A protein surface crowded with mixed charges is an awkward thing to bind. Water already suits it well, so a binder has to repay each polar group it covers, and a side chain that attracts one residue may repel its neighbor. That is the problem posed by our target, a beta/gamma crystallin 'Greek key' domain-containing protein from Streptomyces, at a site built mostly of loops.

Target sequence: MSSQIGFGFEQRIREGAVLTLSDFMDGIPESQVPRVFEHHDFKGRAAELGAGTYTVLTDQQVGDNIISSVRVPAGWKVSLFTDPGLQGRSLVLTADLARLDGEFDDKVSSIKVERN

The binder is an antibody Fv with a heavy chain (HC) and a light chain (LC), each numbered sequentially rather than by an antibody scheme.

Starting design: VH: EVQLLESGGGLVQPGGSLRLSCAASGFTISSFEMSWVRQAPGKGLEWVSSIFGKRGSTYYADSVKGRFTISRDNSKNTLYLQMNSLRAEDTAVYYCARDIESHGSGKDDDIVWGQGTTVTVSS VL: QAVLTQPASLSASPGASASLTCTLRSGNSVGQDVIYWYQQKPGSPPQYLLRYYSDSDKQQGSGVPSRFSGSKDASANAGILLISGLQSEDEADYYCMIWHSDSDVFGGGTKLTVL

The predicted pose of the binder on its target:
Amino acid sequence: MSSQIGFGFEQRIREGAVLTLSDFMDGIPESQVPRVFEHHDFKGRAAELGAGTYTVLTDQQVGDNIISSVRVPAGWKVSLFTDPGLQGRSLVLTADLARLDGEFDDKVSSIKVERN
Amino acid sequence: EVQLLESGGGLVQPGGSLRLSCAASGFTISSFEMSWVRQAPGKGLEWVSSIFGKRGSTYYADSVKGRFTISRDNSKNTLYLQMNSLRAEDTAVYYCARDIESHGSGKDDDIVWGQGTTVTVSS
Amino acid sequence: QAVLTQPASLSASPGASASLTCTLRSGNSVGQDVIYWYQQKPGSPPQYLLRYYSDSDKQQGSGVPSRFSGSKDASANAGILLISGLQSEDEADYYCMIWHSDSDVFGGGTKLTVL
């Protein structure tokens, strides 16, 4: 018999729902990783982002040039970039931001997520 | 100047249908969360439905799911609410609201309400 | 159990302050919600006042006087609308709202009387 342990956590793609990828990083089922949202004020489709580098944003990360708000739990750092491959202008977040604005709203194309 | 003008309200019998319209000017409706909120006589505010973003994702209060359909025509900059299978408890003033900017520059965060259109569901 | 609970009425004197509460039900945490506040005068549509997530992440509605401010009381699990220097035109109904479970959810409203 296979000893495979599948991840029982499904990414939830619905309004305001939390999508978790943290199980791949820690082995712990948590909702305390950073989350990115399609709309301001943590509304719309959401995705959880574990530690790592997201050089291109797919639908699993809400999508390219779509992100408008970000939750950043204590102990995490999220760097947002306006171009793919961690290029372009950057914004570093260590706390929740309910509203991206200016050059970053709908302009985020890559992300770096780190534990502090 | 941002303006929202609702129309299409009226008197209708239970089980009937109405379509509400909200003509928007001064902004692009696809850039904002657009909502319908109702208020029954002498009662508080009750959210009915919203439509978000370029994809037009739609959300409904449980009390109206399956009976009401929110939509928009971006070429006419107009929001709609199709109301079917109307009940007496749907009697209310229906407000169109431009909620927060869902994407874009982010400089226009004001939430704006229309003047409302009255729907009366009565035998 | 209602998601948001507001007291039905509140009275305060001109020039005083009023603290309007918006309490989230058990199982929800006010620290995780953006709290929206609206004012409605008789015969008029609602008007947006402000939204509050944190002191660094909040927004005042256009033309809304600075004497209106938002905050949170974590121990009471509540959003707070503070109106200082009360004026007679502040007499109105006040609603809070949050986004909850794919829905905008309003509180029941508080009727503020300025006496």
């Amino acid at each position: 018999m296979s000893s495979q342990i599948g991840f029982g956590f499904e990414q939830r793609i619905r309004e305001g729902a939390v999508l978790t990828l943290s199980d791949f990083m820690d082995g712990i089922p948590e909702s305390q990783v950073p989350r990115v949202f399609e709309h301001h004020d943590f509304k719309g489709r959401a995705a959880e982002l574990g530690a790592g580098t997201y050089t291109v944003l797919t639908d699993q990360q809400v999508g390219d040039n779509i992100i408008s708000s970000v939750r950043v739990p204590a102990g995490w750092k999220v760097s947002l970039f306006t171009d793919p491959g961690l290029q372009g202008r950057s914004l570093v977040l260590t706390a929740d931001l309910a509203r991206l604005d200016g050059e970053f709203d709908d302009k985020v194309s890559s992300i770096k997520v780190e534990r502090n | 100047e941002v303006q929202l003008l609702e129309s299409g309200g009226g008197l209708v019998q239970p089980g009937g249908s109405l379509r509400l319209s909200c003509a928007a000017s001064g902004f692009t409706i696809s850039s904002f969360e657009m909502s319908w909120v109702r208020q029954a006589p002498g009662k508080g505010l009750e959210w009915v439905s919203s439509i978000f973003g370029k994809r037009g994702s739609t959300y409904y209060a449980d009390s109206v799911k399956g009976r009401f359909t929110i939509s928009r025509d971006n070429s006419k900059n107009t929001l709609y609410l199709q109301m079917n299978s109307l009940r007496a408890e749907d009697t209310a003033v229906y407000y169109c609201a431009r909620d927060i900017e869902s994407h874009g520059s982010g400089k226009d965060d004001d939430i704006v309400w229309g003047q409302g259109t009255t729907v009366t569901v009565s035998s | 159990q209602a998601v948001l609970t507001q007291p039905a009425s509140l009275s305060a004197s001109p020039g005083a302050s009023a603290s309007l509460t918006c309490t989230l039900r058990s199982g929800n945490s006010v620290g995780q919600d953006v709290i929206y506040w609206y004012q409605q005068k008789p015969g008029s549509p609602p008007q947006y006042l402000l939204r509050y997530y944190s002191d660094s992440d909040k927004q005042q509605g256009s033309g809304v006087p600075s004497r209106f401010s938002g905050s949170k009381d974590a121990s009471a699990n509540a959003g707070i609308l503070l109106i200082s220097g009360l004026q007679s035109e502040d007499e109105a109904d006040y609603y809070c709202m949050i986004w909850h479970s794919d829905s905008d959810v309003f509180g029941g409203g508080t009727k503020l009387t300025v006496l």

Each design makes a swap or two in the parent, meaning the best design so far. All structures and effects here are computed, not measured, and real binding may differ.

## Design 1: HC D108S

HC D108 sits in CDR-H3 and has no lasting contact with the target. With serine in its place, predicted target engagement is comparable to the parent's. The binder shifts, but serine finds no partner either, so this charge seems to matter little. The parent stays.

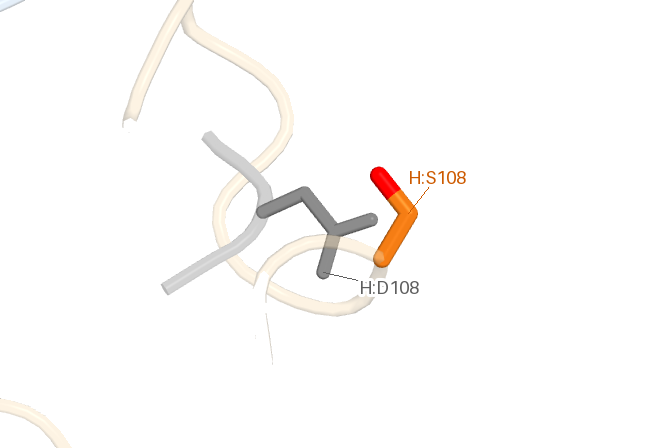
HC D108S, with the old side chain in gray and the new in orange; target residues, blue in other close-ups, are too distant to appear. Only one of the repeated predictions is pictured each time, with dashes for its possible hydrogen bonds; the description keeps to bonds found in a majority of the models.

## Design 2: LC W99H

LC W99, in CDR-L3, rests against target K43. The predicted change in binding for histidine here is a decrease, and tryptophan stays. The complex is too uncertain to read new contacts from. A plausible reason is that the broad indole ring covers lysine's long side chain better than a small, polar imidazole can.

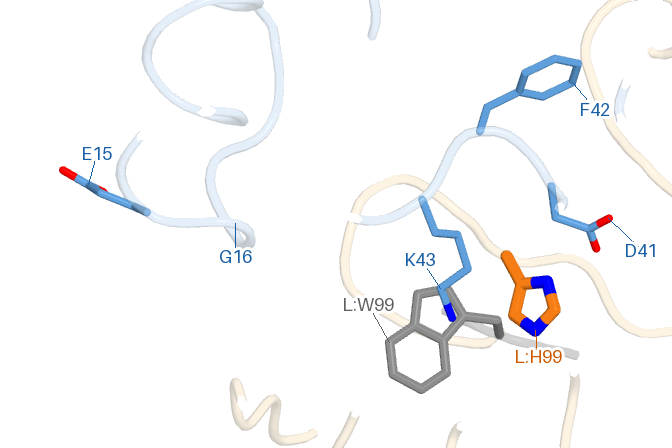
LC W99H, with target D41, F42 and K43 among the residues shown.

## Design 3: HC I100Y + LC V34Y

HC I100 in CDR-H3 touches target H40 and D41, while LC V34 in CDR-L1 touches target D41 and F42. The thing to know about this pair of tyrosines is that it is predicted to weaken the interaction greatly, so neither is kept. No reliable binding geometry emerges. The large rings may crowd the same target loop, though this design cannot apportion the blame.

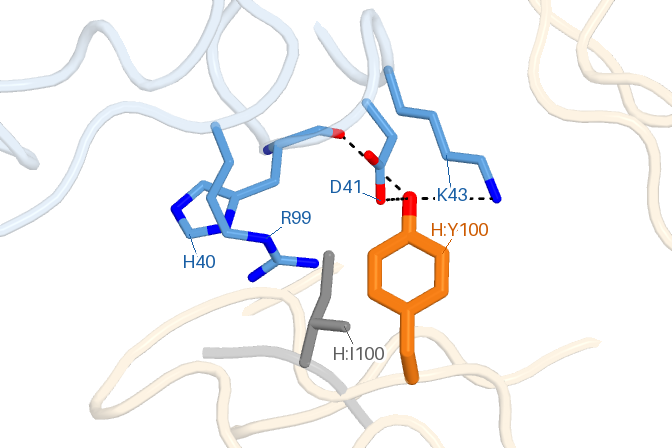
HC I100Y beside target H40, D41, K43 and R99.

## Design 4: LC Q32E

LC Q32, in CDR-L1, hydrogen bonds to target R71 through both backbone and side chain. Glutamate leaves modelled engagement about level, and the parent is unchanged.

The backbone bond survives, but the new acid forms no salt bridge with target R71 and lies near the like charge of target E30. Elsewhere, HC S102 and H103 gain hydrogen bonds to target H39 and D106, respectively. Gains and losses may cancel.

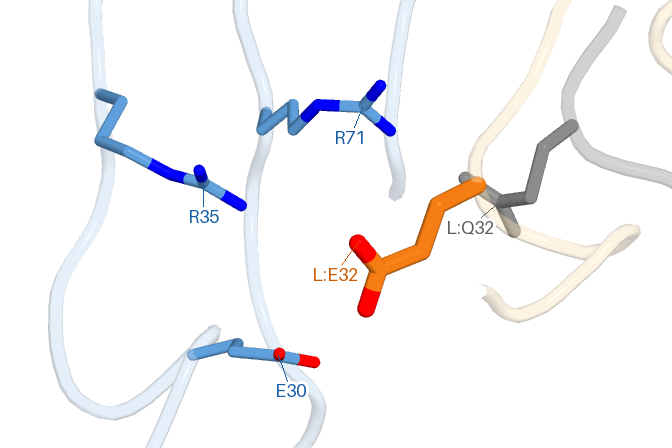
LC Q32E with target E30, R35 and R71.

## Design 5: HC G106A + LC Y36T

HC G106 in CDR-H3 only grazes target H40 and R99. LC Y36 in CDR-L1 lies against target D41 and hydrogen bonds to it. The computed change in binding is essentially none, and both swaps are left behind.

Neither new residue holds a contact, and LC R51 loses its close fit against target D41. HC H103 gains a hydrogen bond to target D106, but the contacts do not fully explain why the losses cost so little.

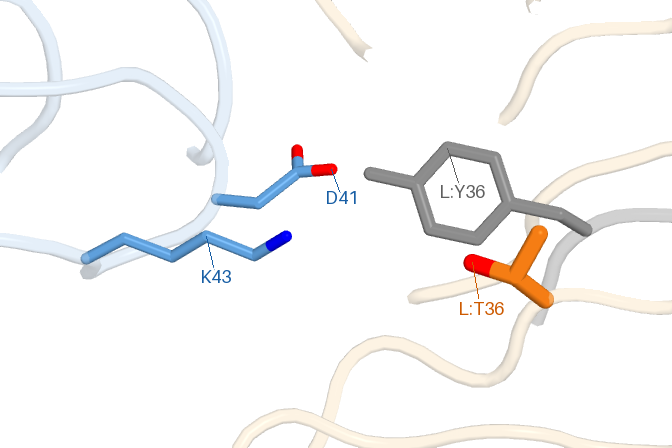
LC Y36T with target D41 and K43.

## Design 6: LC V34K

LC V34, nestled against target D41 and F42, now changes alone. Lysine here is expected to weaken the interaction, so valine remains. A positive charge beside target D41 looks attractive on paper, but the prediction gives no trustworthy arrangement. Together with the tyrosine pair, this suggests a spot suited to a compact, nonpolar side chain.

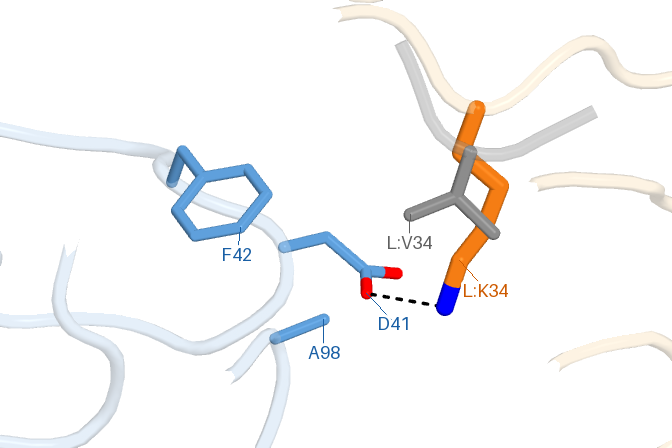
LC V34K with target D41, F42 and A98.

## Design 7: LC D57L

LC D57, in CDR-L2, touches target A98 and hydrogen bonds to its backbone. With leucine, predicted engagement is similar to that of the parent, which stays.

Leucine lies against target D96 and A98. As the binder shifts, LC W99 reaches target G44, LC D104 loses its salt bridge to target K43, and HC R55 escapes the like charge of target R45. It looks like an even trade.

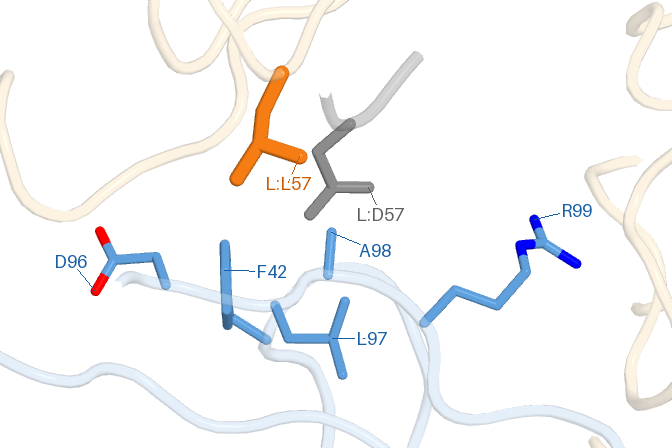
LC D57L near target F42, D96, L97, A98 and R99.

## Design 8: LC Y53R

LC Y53, in CDR-L2, leans on target F42 and D96 and hydrogen bonds to target R71 and D96. The predicted binding change for arginine is negligible, and the swap is dropped.

Arginine touches target F42 and A98 without those hydrogen bonds, and LC D57 lets go of target A98. Tyrosine's polar contacts appear dispensable, perhaps because target F42 is still covered.

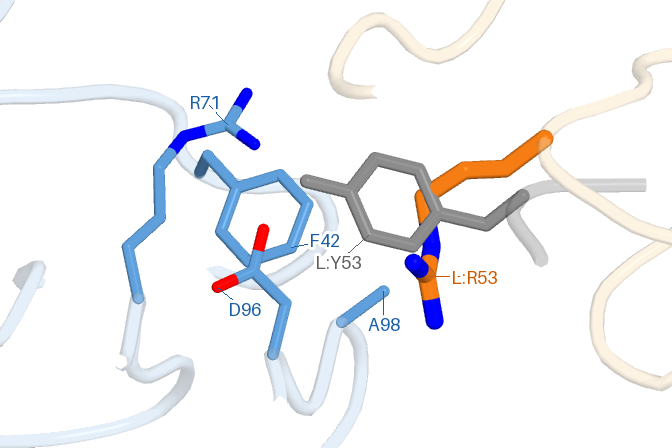
LC Y53R with target F42, R71, D96 and A98.

## Design 9: LC Y53F

The same tyrosine now keeps the ring that meets target F42 and loses its hydrogen-bonding hydroxyl. The thing to know about this swap is that it strengthens the predicted interaction. This design becomes the parent.

The binder adjusts, and phenylalanine sits against target F42, D96 and A98. Like arginine, it gives up the hydrogen bonds, but it brings no charge and preserves the LC D57 contacts. A plain ring probably covers this patch with less cost in shedding water.

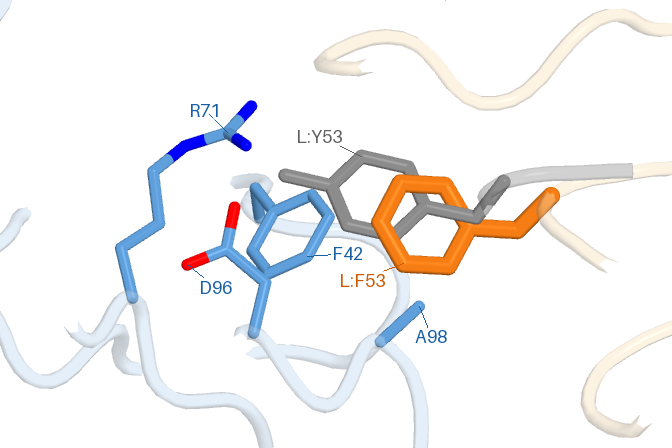
LC Y53F with target F42, R71, D96 and A98.

## Design 10: HC G104N + LC D104Y

HC G104 in CDR-H3 makes a backbone hydrogen bond to target D105, and LC D104 in CDR-L3 forms a salt bridge with target K43. Modelled engagement improves on the parent's, and both swaps are carried forward.

Asparagine lies against target D105 and D106, while tyrosine both flanks target K43 and hydrogen bonds to it. The binder moves, taking HC I100 off target D41. Tyrosine may suit lysine by meeting its hydrocarbon stem as well as its tip, but either swap could be responsible.

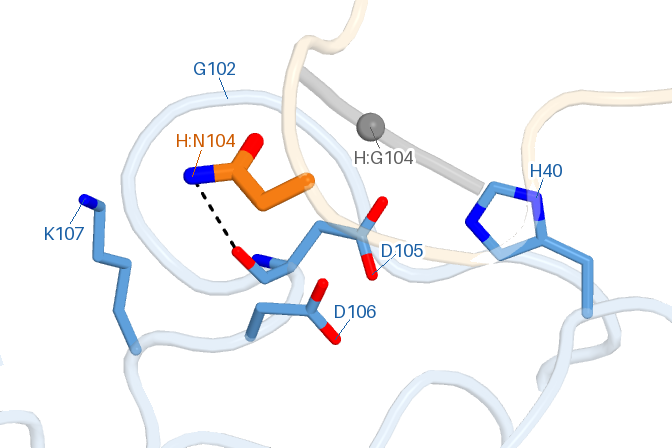
HC G104N with target residues including H40, D105 and D106.

## Design 11: LC Q32R

In this parent, LC Q32 holds target R71 through a backbone hydrogen bond. The expected change in binding for arginine is about nil, so glutamine stays.

The backbone bond persists, and a new salt bridge to target D96 may be offset by repulsion from target R71. Glutamine, glutamate and arginine all keep that backbone bond, which may explain this position's tolerance.

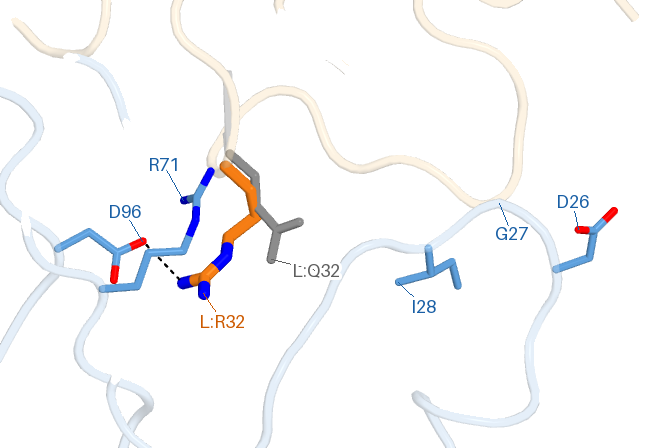
LC Q32R with target residues including D26, R71 and D96.

## Design 12: HC G106L

HC G106 now just brushes target R99. Leucine leaves the predicted interaction much as it was and is not kept. The binder shifts, but leucine, like alanine earlier, makes no stable contact. Extra nonpolar surface presumably earns nothing without a partner.

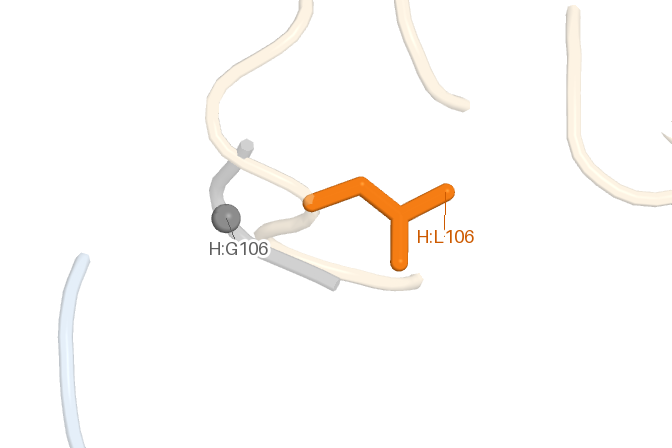
HC G106L, with the old binder overlaid on the new pose and no target residue near enough to show.

## Design 13: HC D109F

HC D109, in CDR-H3, sits against target R99 and forms a salt bridge with it. With phenylalanine, computed engagement is comparable, and the parent stands. In a shifted complex, the ring meets target H40 and R99. Aromatic rings pair well with histidine and arginine, which may make up for the lost charge pair.

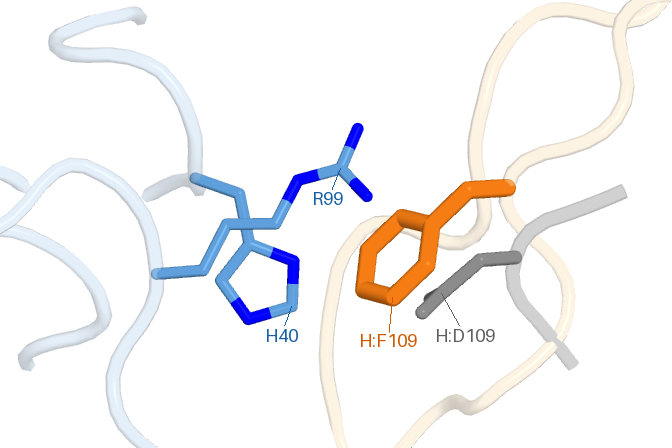
HC D109F with target H40 and R99.

## Design 14: HC E101Q

HC E101, in CDR-H3, makes only glancing contact with target H40 in this parent. The predicted binding change for glutamine is again essentially none, and glutamate stays. Glutamine is just as loosely engaged, suggesting that the charge does little in this arrangement.

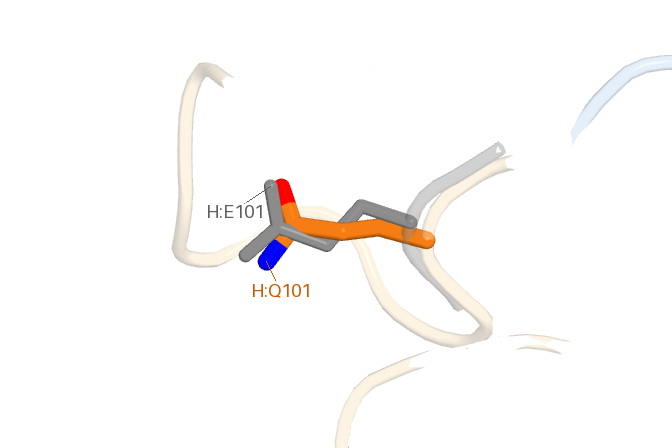
HC E101Q, with no target residue within drawing range.

## Design 15: HC G53P

HC G53, in CDR-H2, hardly reaches target H39. The thing to know about proline here is that it is predicted to strengthen the interaction, making this the new parent.

Proline settles against target H39, and its neighbors join in as the binder shifts. HC K54 gains a hydrogen bond to the backbone of target I66 and a salt bridge to target D106, while HC R55 bonds to the backbone of target V62. LC Y36 loses a hydrogen bond to target K43. Proline restricts a backbone that glycine leaves flexible, so it may hold the loop in a useful shape.

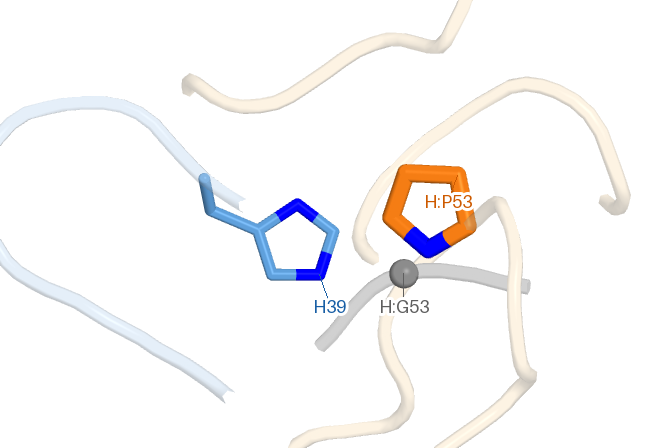
HC G53P beside target H39.

## Design 16: HC E101L + LC S101Y

HC E101 now lies against target H39 and H40, hydrogen bonds to the latter's backbone and side chain, and forms a salt bridge with target K43. LC S101, in CDR-L3, has no consistent contact. Predicted engagement falls far below the parent's, and neither swap is kept.

Leucine makes only a backbone hydrogen bond to target R99, and tyrosine touches target L21. In the shifted complex, HC D99 pairs with target K43, but HC K54 loses its bond to target I66 and HC R55 its salt bridge to target E38. Removing glutamate's polar network is a likely cause, though the tyrosine may share the blame. Glutamine was tolerated in an earlier parent, where that network was absent.

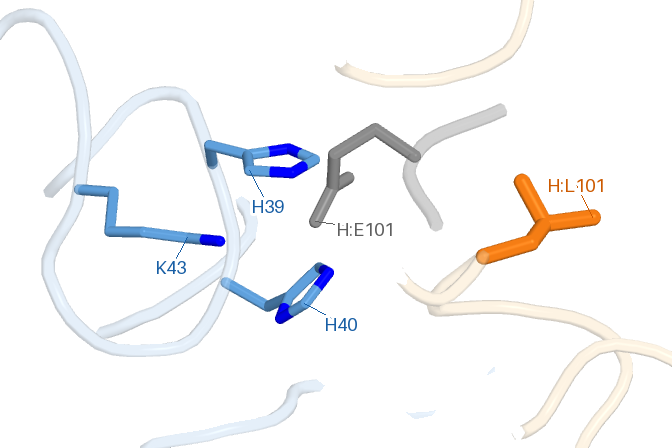
HC E101L with target H39, H40 and K43.

## What this target wants

The best design overall is design 15, carrying HC G53P + HC G104N + LC Y53F + LC D104Y. Its predicted binding is far better than the starting design's, with moderate confidence in the modelled interface.

Final sequence: VH: EVQLLESGGGLVQPGGSLRLSCAASGFTISSFEMSWVRQAPGKGLEWVSSIFPKRGSTYYADSVKGRFTISRDNSKNTLYLQMNSLRAEDTAVYYCARDIESHNSGKDDDIVWGQGTTVTVSS VL: QAVLTQPASLSASPGASASLTCTLRSGNSVGQDVIYWYQQKPGSPPQYLLRYFSDSDKQQGSGVPSRFSGSKDASANAGILLISGLQSEDEADYYCMIWHSDSYVFGGGTKLTVL

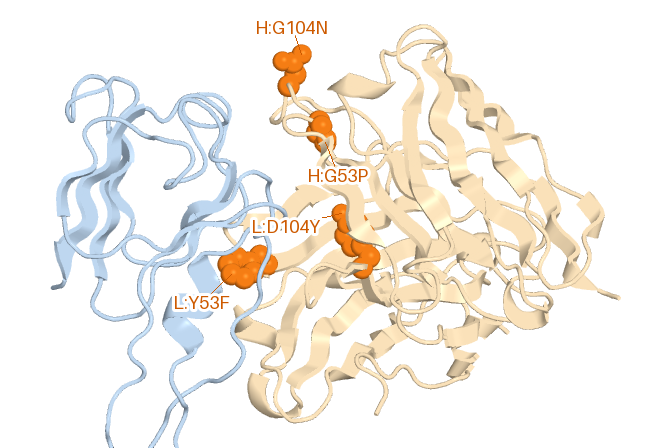
The whole final complex, with the target in pale blue, the binder in pale orange and side chains that differ from the start as orange spheres.

The predictions favor a binder that surrounds the target loop from E38 to K43. Target K43 takes acids at its tip, from HC E33 and E101, and aromatic rings around it, from HC F52, LC W99 and LC Y104. That tyrosine arrived together with HC N104, which has no steady contact in the final model, so their separate contributions remain unknown. Target D41 pairs with LC R51 and Y36, although the latter appears replaceable.

Near target F42, the favored side chains are nonpolar: a compact valine at LC 34 and a plain phenyl ring at LC 53. At target H39, the predictions favor proline at HC 53, followed by the basic HC K54 and R55, which reach target E38, D59 and D106 and nearby backbone.

They argue against lysine, and possibly bulk in general, at LC 34, against histidine at LC 99, and probably against a nonpolar residue at HC 101 once its polar contacts have formed. The swaps tried at HC 106, 108 and 109 and at LC 32 and 57 offer little. On this mixed surface, a new salt bridge is worth judging by the charges around it, and any swap by the parent it goes into.